Mutating a minibinder against Dendroctonus ponderosae transcriptional regulator ATRX-like isoform X2

Target sequence, possibly a single domain of the protein: MIGANNRFVHLLLKVLICKNCYHFNTSGEFKKDEDGSELYCRWCGQGGQVLCCSSCEFVFCKRCIKNNFGVKKFKEIRNSDDWSCFRCHPEQLSSLRASCAEFMEYYRTELAYKMIRLFL

Starting minibinder, 89 residues: MKRVEFELLNGLNILIEELYVKEVDDKWSAYVVAKAWEGDDGKSFDPDSGSGRRFEIHDFKADTKEEAIFKAVYRVIEEVEETYEELNQ

Predicted structure:
């Protein structure tokens, strides 16, 4: 079970995110700086310490990478000269996407049980 | 039956408008009618307006009443999610 606040699906990354992250990603407001990189993390919408994709305009913050992949993965990305992000190389998300699919199935099951209780 | 509304994880809403069950030859069969639409952060939706998509699930046979309801509701949610994923490709 992932945290109660991560009950929405990121429509691009197909991983579980919180409600605020979902609203950011459906807002259409993806501001860029002068070099063409986005200003805010495409996972959560927060600024601060971000890691830039070498292949596209997306950036991802330290917190999202550490929380979803751990400190070791974060250090590997930070020390890399040519990291391609989760949009460009979504295979990095395979475990998180599997967890998201499992939670979606669990949620459907819970809704069907709720309907049984309400009907009967 | 009272109409029951759920919010799905991909921002969709589903309203179960009708649910019927019957027993025939020691099997239970369920029939579900649902309407689905894309979410709009707490704004009212009129299910009678025709703005959502209608889904019907029938012919789910099971050994118990509860199982028939489960299968039908689970399947209609799956179809809603599959339909909107295809439209957004």
């Amino acid at each position: 079970m992932i945290g109660a606040n991560n009950r929405f699906v990121h429509l691009l990354l197909k991983v579980l995110i919180c409600k605020n992250c979902y609203h950011f990603n459906t807002s259409g407001e993806f501001k860029k700086d002068e070099d063409g990189s986005e200003l805010y993390c495409r996972w959560c919408g927060q600024g601060g310490q971000v890691l830039c994709c070498s292949s596209c305009e997306f950036v991802f913050c330290k917190r999202c990478i550490k929380n979803n992949f751990g400190v070791k993965k974060f250090k590997e990305i930070r020390n890399s000269d040519d990291w391609s992000c989760f949009r460009c190389h979504p295979e990095q998300l395979s475990s998180l996407r599997a967890s998201c699919a499992e939670f979606m199935e669990y949620y459907r099951t819970e809704l069907a049980y709720k309907m049984i209780r309400l009907f009967l | 039956m009272k109409r029951v509304e759920f919010e799905l994880l991909n921002g969709l809403n589903i309203l179960i408008e009708e649910l019927y069950v019957k027993e025939v030859d020691d099997k239970w069969s369920a029939y579900v009618v649902a309407k689905a639409w894309e979410g709009d952060d707490g704004k009212s939706f009129d299910p009678d307006s025709g703005s959502g998509r209608r889904f019907e699930i029938h012919d789910f046979k099971a050994d118990t009443k509860e199982e028939a309801i489960f299968k039908a509701v689970y399947r209609v949610i799956e179809e809603v999610e599959e339909t909107y994923e295809e439209l957004n490709q």

The site centred on the target's C-terminal helix, from Phe103 to Phe119. The binder's first two strands covered target Tyr107, Leu111, Met115 and Phe119, while its first helix lay against target Arg108, Thr109, Ala112, Tyr113 and Ile116. Binder Leu9 also reached Arg7 and Val9 in the target's N-terminal loop. All structures and binding effects here, however believable, were computed rather than measured. Each variant was made from the current lead, initially the starting design.

1. L19F with F70L scored far below the current lead. Binder Leu19, on the second strand, had rested on target Met115 and Phe119, and binder Phe70, on the helix, had covered target Thr109, Ala112, Tyr113 and Ile116. The variant could not be placed reliably on the target. Crowding at 19 or loss of the broad ring at 70 could have been responsible, and neither mutation was kept.

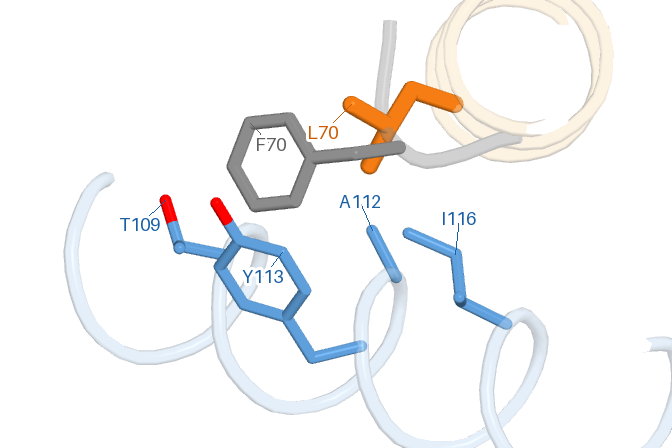
F70L beside target Thr109, Ala112, Tyr113 and Ile116, with the old side chain gray, the new one orange and target residues blue. Each close-up shows one of several predicted models, with close polar atoms joined by dashes; the text follows the consensus of the predictions, so the two can differ.

2. Y74F with E78Y also scored far below the starting design. Both binder helix positions had engaged target Arg108, Tyr74 through a hydrogen bond and Glu78 through a salt bridge. No dependable complex emerged. Removing a hydroxyl and a negative charge together probably left that arginine short of polar partners.

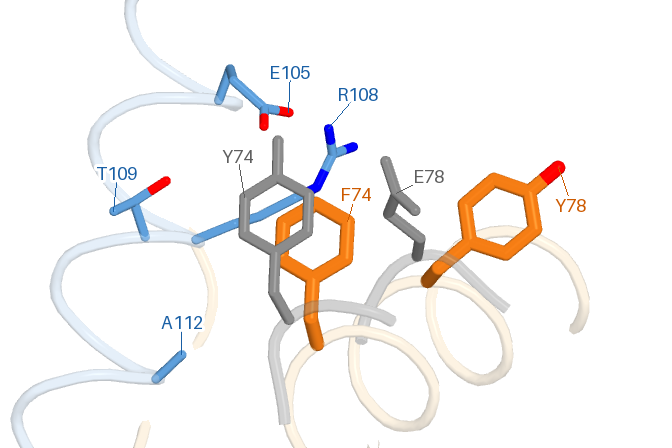
Y74F and E78Y with target Glu105, Arg108, Thr109 and Ala112.

3. The pair D41M and Y74Q scored below the current lead. In a binder loop, Asp41 had hydrogen-bonded to target His23, whereas Met41 found no lasting partner. Binder Gln74 lay against target Arg108 and Ala112 but lacked the tyrosine's hydrogen bond. Packing of binder Phe6 on target Lys114, and of binder Glu78 on target Arg108, also disappeared. Either mutation could have carried the cost.

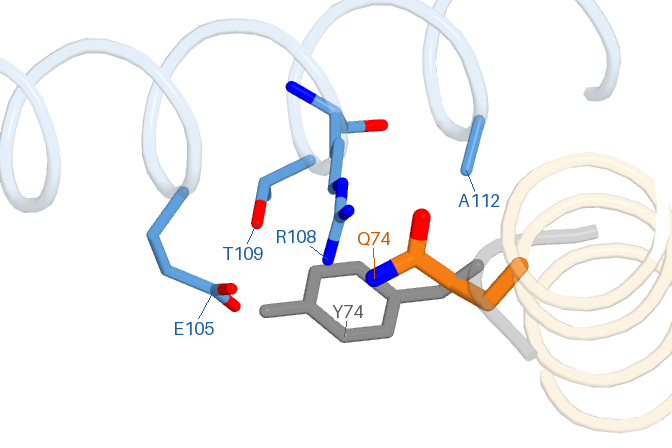
Y74Q with target Glu105, Arg108, Thr109 and Ala112.

4. F6T with F70W scored about level with the current lead and was not adopted. Binder Trp70 covered the same target residues as Phe70, suggesting room for a larger ring. On the first strand, binder Thr6 gave up target Leu111, kept Met115 and hydrogen-bonded to Lys114. A hydrogen bond to the backbone of target Val9 passed from binder Leu9 to Asn10. The gains and losses may have cancelled.

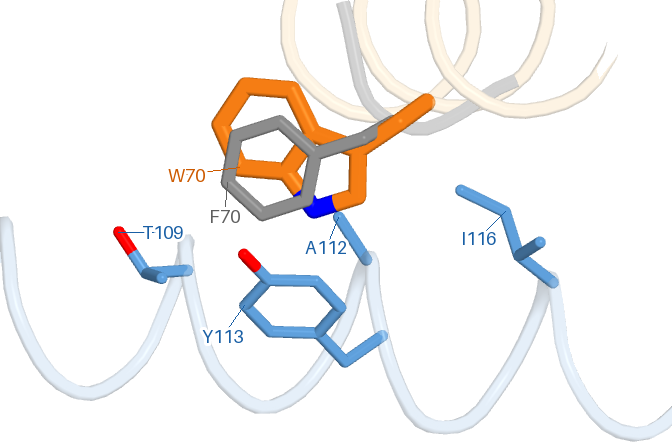
F70W with target Thr109, Ala112, Tyr113 and Ile116.

5. Combining E7L and L19R scored much the same as the current lead, which stayed in place. Binder Leu7 lost the backbone hydrogen bond to target Tyr107 and only grazed target Arg7, while binder Arg19 let go of target Met115 and Phe119. Binder Asn10, however, picked up target Arg7, Phe8 and Val9. That extra hold on the N-terminal loop may have offset the lost hydrophobic packing.

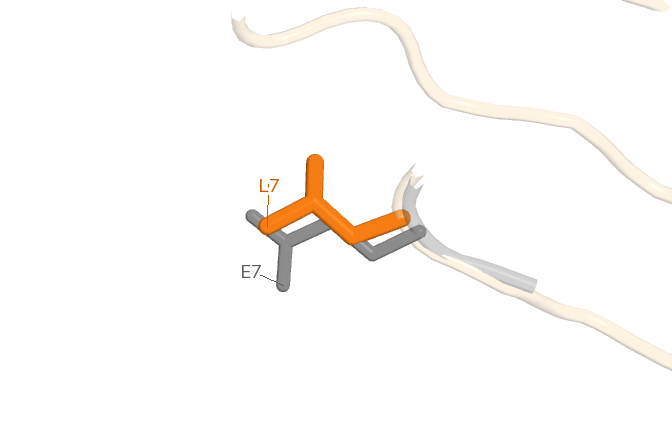
E7L, with the old binder laid onto the new pose and no target residue near enough to draw.

6. F70M alone scored below the current lead. The modelled placement became uncertain, so no new contacts could be assigned. As a single mutation, it did show that phenylalanine was favored over methionine here. A flat, rigid ring probably covered the surface around the small target Ala112 better than a flexible chain could.

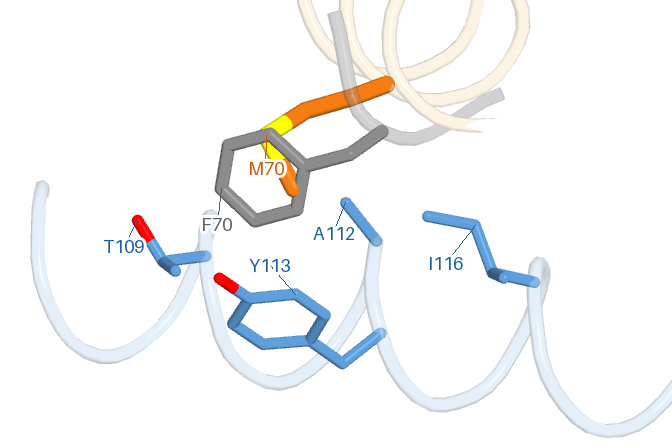
F70M with target Thr109, Ala112, Tyr113 and Ile116.

7. D41P with Y74K scored above the starting design and became the current lead. Binder Lys74 traded the tyrosine's contacts with target Arg108 and Thr109 for a salt bridge to target Glu105. Binder Pro41 only brushed target His23, losing the aspartate's hydrogen bond. The new charge pair was a plausible source of the gain, especially as binder Glu78 now also sat near target Glu105, but a stiffer loop at Pro41 could have contributed.

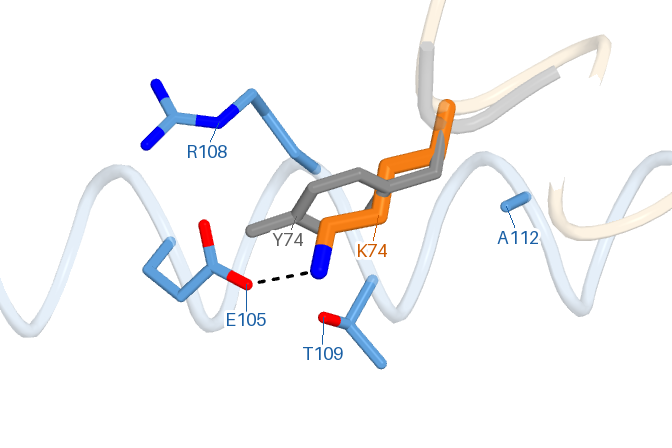
Y74K with target Glu105, Arg108, Thr109 and Ala112.

8. With L9M and F70W, the variant scored far below the new lead. Binder Leu9 had nestled among target Arg7, Phe103, Met104 and Tyr107, with a backbone hydrogen bond to target Val9. After the mutations, no trustworthy arrangement was found. Trp70 had been tolerated in variant 4, which cast some suspicion on the flexible Met9, although both the background and the accompanying mutation differed.

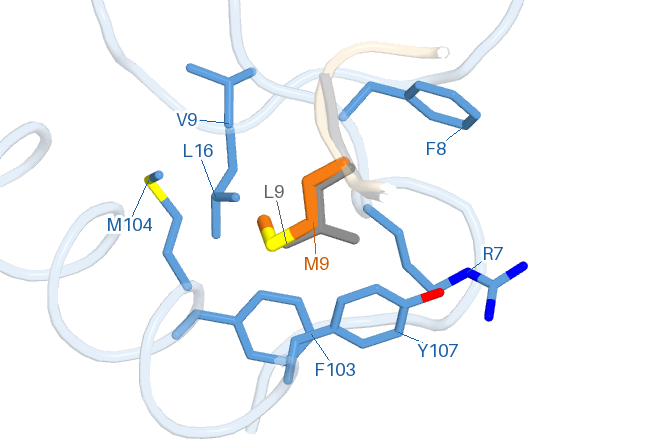
L9M with target Arg7, Val9, Phe103, Met104 and Tyr107.

9. E66D plus K74N scored far below the current lead. Binder Glu66 had leaned on target Ile116 and Leu120, and binder Lys74 had paired with target Glu105. Both replacements were shorter, and asparagine also lacked the positive charge. Lost reach and a lost salt bridge were reasonable explanations, but the complex was too uncertain to confirm either.

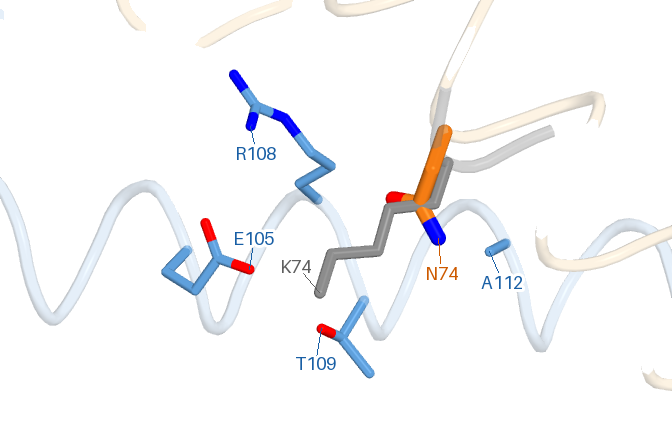
K74N with target Glu105, Arg108, Thr109 and Ala112.

10. The variant carrying E81P and E85I scored far below the current lead. These binder glutamates had formed salt bridges, Glu81 with target Arg108 and Glu85 with target Lys14. Both charges were removed, and no convincing binding mode remained. Proline also lacks the backbone NH that a helix needs, so the damage may have extended to the binder's own structure.

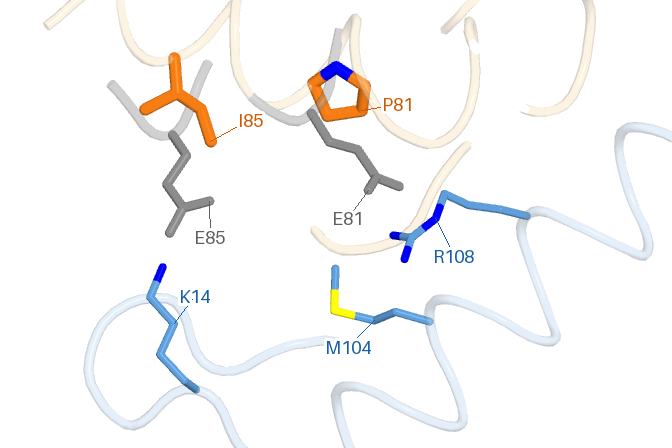
E81P and E85I, with the variant laid onto the earlier design's pose, beside target Lys14, Met104 and Arg108.

11. P41Y with E79V scored on a par with the current lead and was set aside. Binder Tyr41 settled against target Lys19 and His23, where proline had made only glancing contact with the histidine. Binder position 79 had no consistent target partner before or after. The added packing at the rim of the site brought no evident benefit in this pairing.

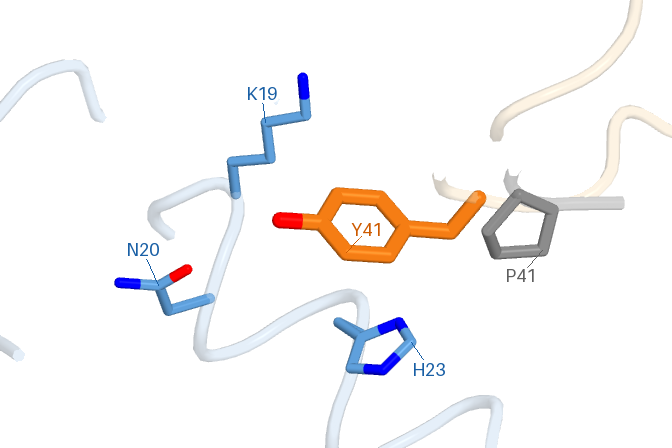
P41Y with target Lys19, Asn20 and His23.

12. On its own, L9P scored above the current lead and was carried forward. Binder Pro9 stopped packing against target Arg7 but kept target Phe103, Met104 and Tyr107, along with the backbone hydrogen bond to target Val9, which proline can accept through its carbonyl. Binder Leu8 gained contact with target Tyr107, and binder Asn10 with target Val9. Proline often disrupts strands, but at this strand's end it may have fixed a useful backbone shape.

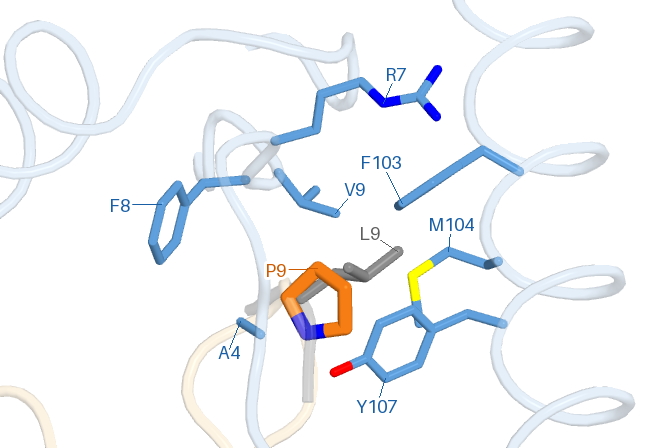
L9P with target Arg7, Val9, Phe103, Met104 and Tyr107.

13. D46P together with F55Y scored below the current lead. Neither binder position, 46 in a loop or 55 on the fourth strand, held onto the target before or after. Elsewhere, binder Asn10 lost target Val9, while binder Glu7 and Tyr84 gained target Phe8 and Leu11, respectively. These contacts did not explain the drop, which may have arisen within the binder's fold.

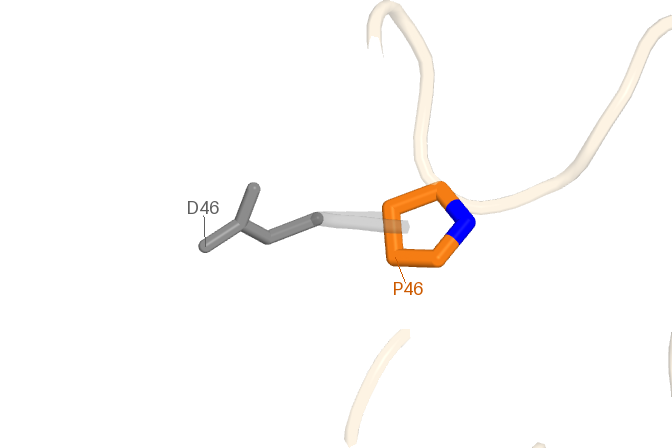
D46P, with no target residue near enough to draw.

14. E7L with N10M scored about even with the current lead, so neither was kept. Binder Leu7 retained the backbone hydrogen bond to target Tyr107, added backbone pairing with target Ile2 and Ala4, and touched target Gly3 and Phe8. Binder Met10 reached target Met104 and Tyr22, but binder Pro9 lost its contact with that methionine. Pinning down a probably flexible target terminus may have cost as much as it returned.

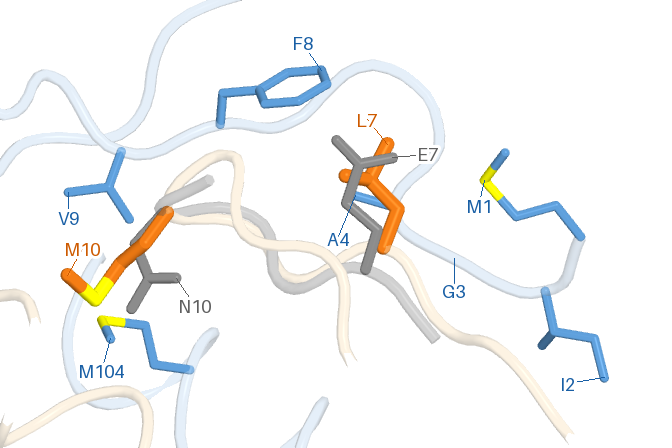
E7L and N10M with target Ile2, Gly3, Ala4, Phe8, Val9 and Met104.

15. Introducing L19K and E85Q gave a variant that scored far below the current lead. Binder Lys19 lost the leucine's contact with target Phe119, and binder Gln85 hardly reached target Lys14, the former salt-bridge partner. The binder shifted, and its Met1 came off target Met115 and Phe119. Since Arg19 had been tolerated in variant 5, charge at 19 seemed an incomplete explanation. Loosening both ends of the interface at once may have mattered more.

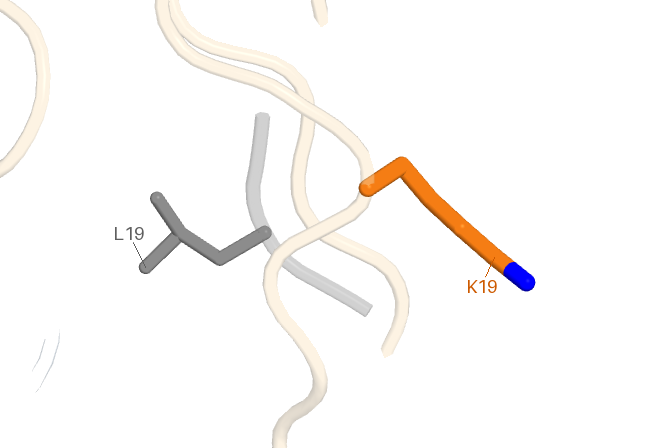
L19K, with the old binder laid onto the new pose and no target residue near enough to draw.

16. F6Y and E66K together scored below the current lead. Binder Tyr6 still met target Leu111, binder Lys66 still met target Ile116 and Leu120, and binder Lys65 gained contact with that last leucine. Contacts alone therefore gave no explanation. Partly burying a new hydroxyl, or reversing a charge beside another lysine, could have been unfavorable.

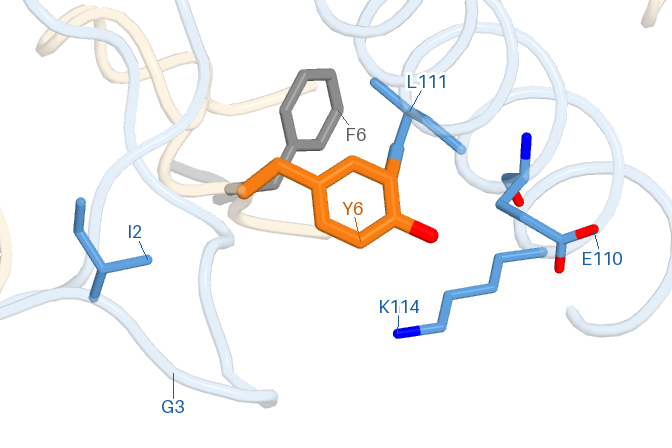
F6Y with target Ile2, Gly3, Glu110, Leu111 and Lys114.

17. P9W with D40Y scored above the current lead and replaced it. Binder Trp9 gave up the backbone hydrogen bond to target Val9, but kept target Phe103, Met104 and Tyr107 and extended its packing to target Ile2, Arg7, Phe8, Val9 and Leu16. Target Arg7 also gained a salt bridge from binder Glu7 and a backbone hydrogen bond with binder Leu8. Binder Tyr40 lost the aspartate's contact with target Tyr22. The large indole filling the space between the target's loop and helix was the likelier cause, though it was not tested alone.

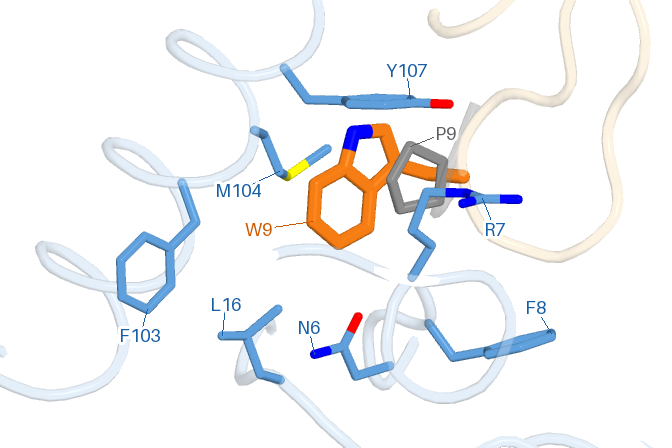
P9W with target Arg7, Phe8, Leu16, Phe103, Met104 and Tyr107.

18. The combination of F70G and E85R scored below the current lead. Binder Gly70 only skimmed target Ala112 and Ile116, leaving most of the ring's former surface uncovered, and glycine also tends to weaken helices. Binder Arg85 lost the salt bridge to target Lys14. Either loss could have hurt, and new contacts from binder Lys65 to target Leu120 and binder Lys74 to target Thr109 apparently did not compensate.

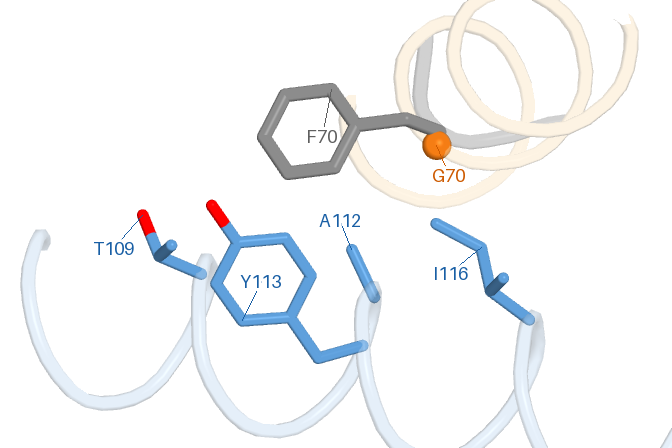
F70G with target Thr109, Ala112, Tyr113 and Ile116.

19. L8E with I69V scored far below the current lead. Binder Leu8 had made a backbone hydrogen bond with target Arg7, and binder Ile69 had pressed against target Ile116 and Phe119. The variant had no well-defined position on the target. A new charge beside binder Trp9 may have disturbed the strand, or the smaller valine may have left a gap in the hydrophobic patch.

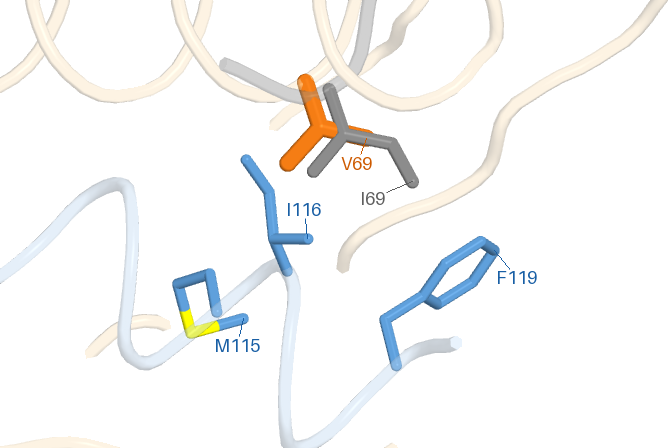
I69V with target Met115, Ile116 and Phe119.

The best design overall was variant 17, which scored far above the start and had a confidently predicted interface. Relative to the starting sequence, it carried L9W, D40Y, D41P and Y74K.

Final sequence: MKRVEFELWNGLNILIEELYVKEVDDKWSAYVVAKAWEGYPGKSFDPDSGSGRRFEIHDFKADTKEEAIFKAVKRVIEEVEETYEELNQ

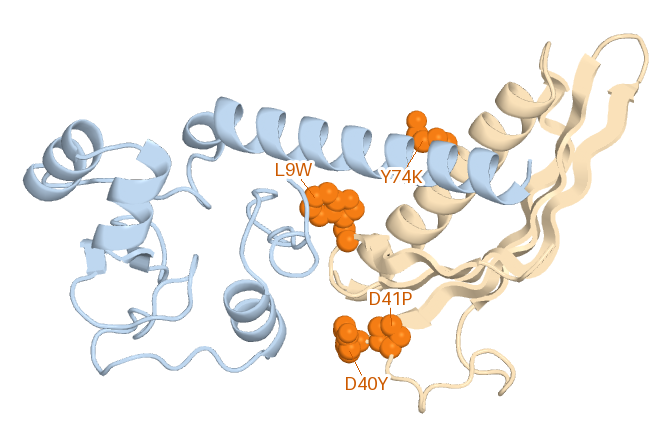
The whole final complex, with the target pale blue, the binder pale orange and side chains that differ from the start as orange spheres.

For this target, the predictions favored a continuous hydrophobic face along the C-terminal helix. Binder Met1, Val4, Phe6, Ile16, Leu19, Val21, Ile69, Val73 and Ile77 supplied it, covering target Leu111, Ala112, Met115, Ile116, Leu118 and Phe119. Binder position 70 did best with an aromatic ring, with phenylalanine the safest choice. At binder position 9, between the target's N-terminal loop and that helix, proline improved on leucine, and the best design used tryptophan.

Around this core, the predictions favored complementary charges: binder Lys74 opposite target Glu105, and binder Glu81 and Glu85 opposite target Arg108 and Lys14. Binder Glu7 paired with target Arg7, though leucine had been tolerated there in earlier leads. Binder Tyr40 and Pro41 made no steady contact in the final complex and may simply have been passengers.

The changes to avoid, mostly inferred from paired mutations, were non-aromatic residues at binder position 70, neutral amides at 74, proline within the binding helix, loss of the acids at 81 and 85, and shorter side chains at 66 and 69. Extra contacts at the rim did not reliably improve predicted binding.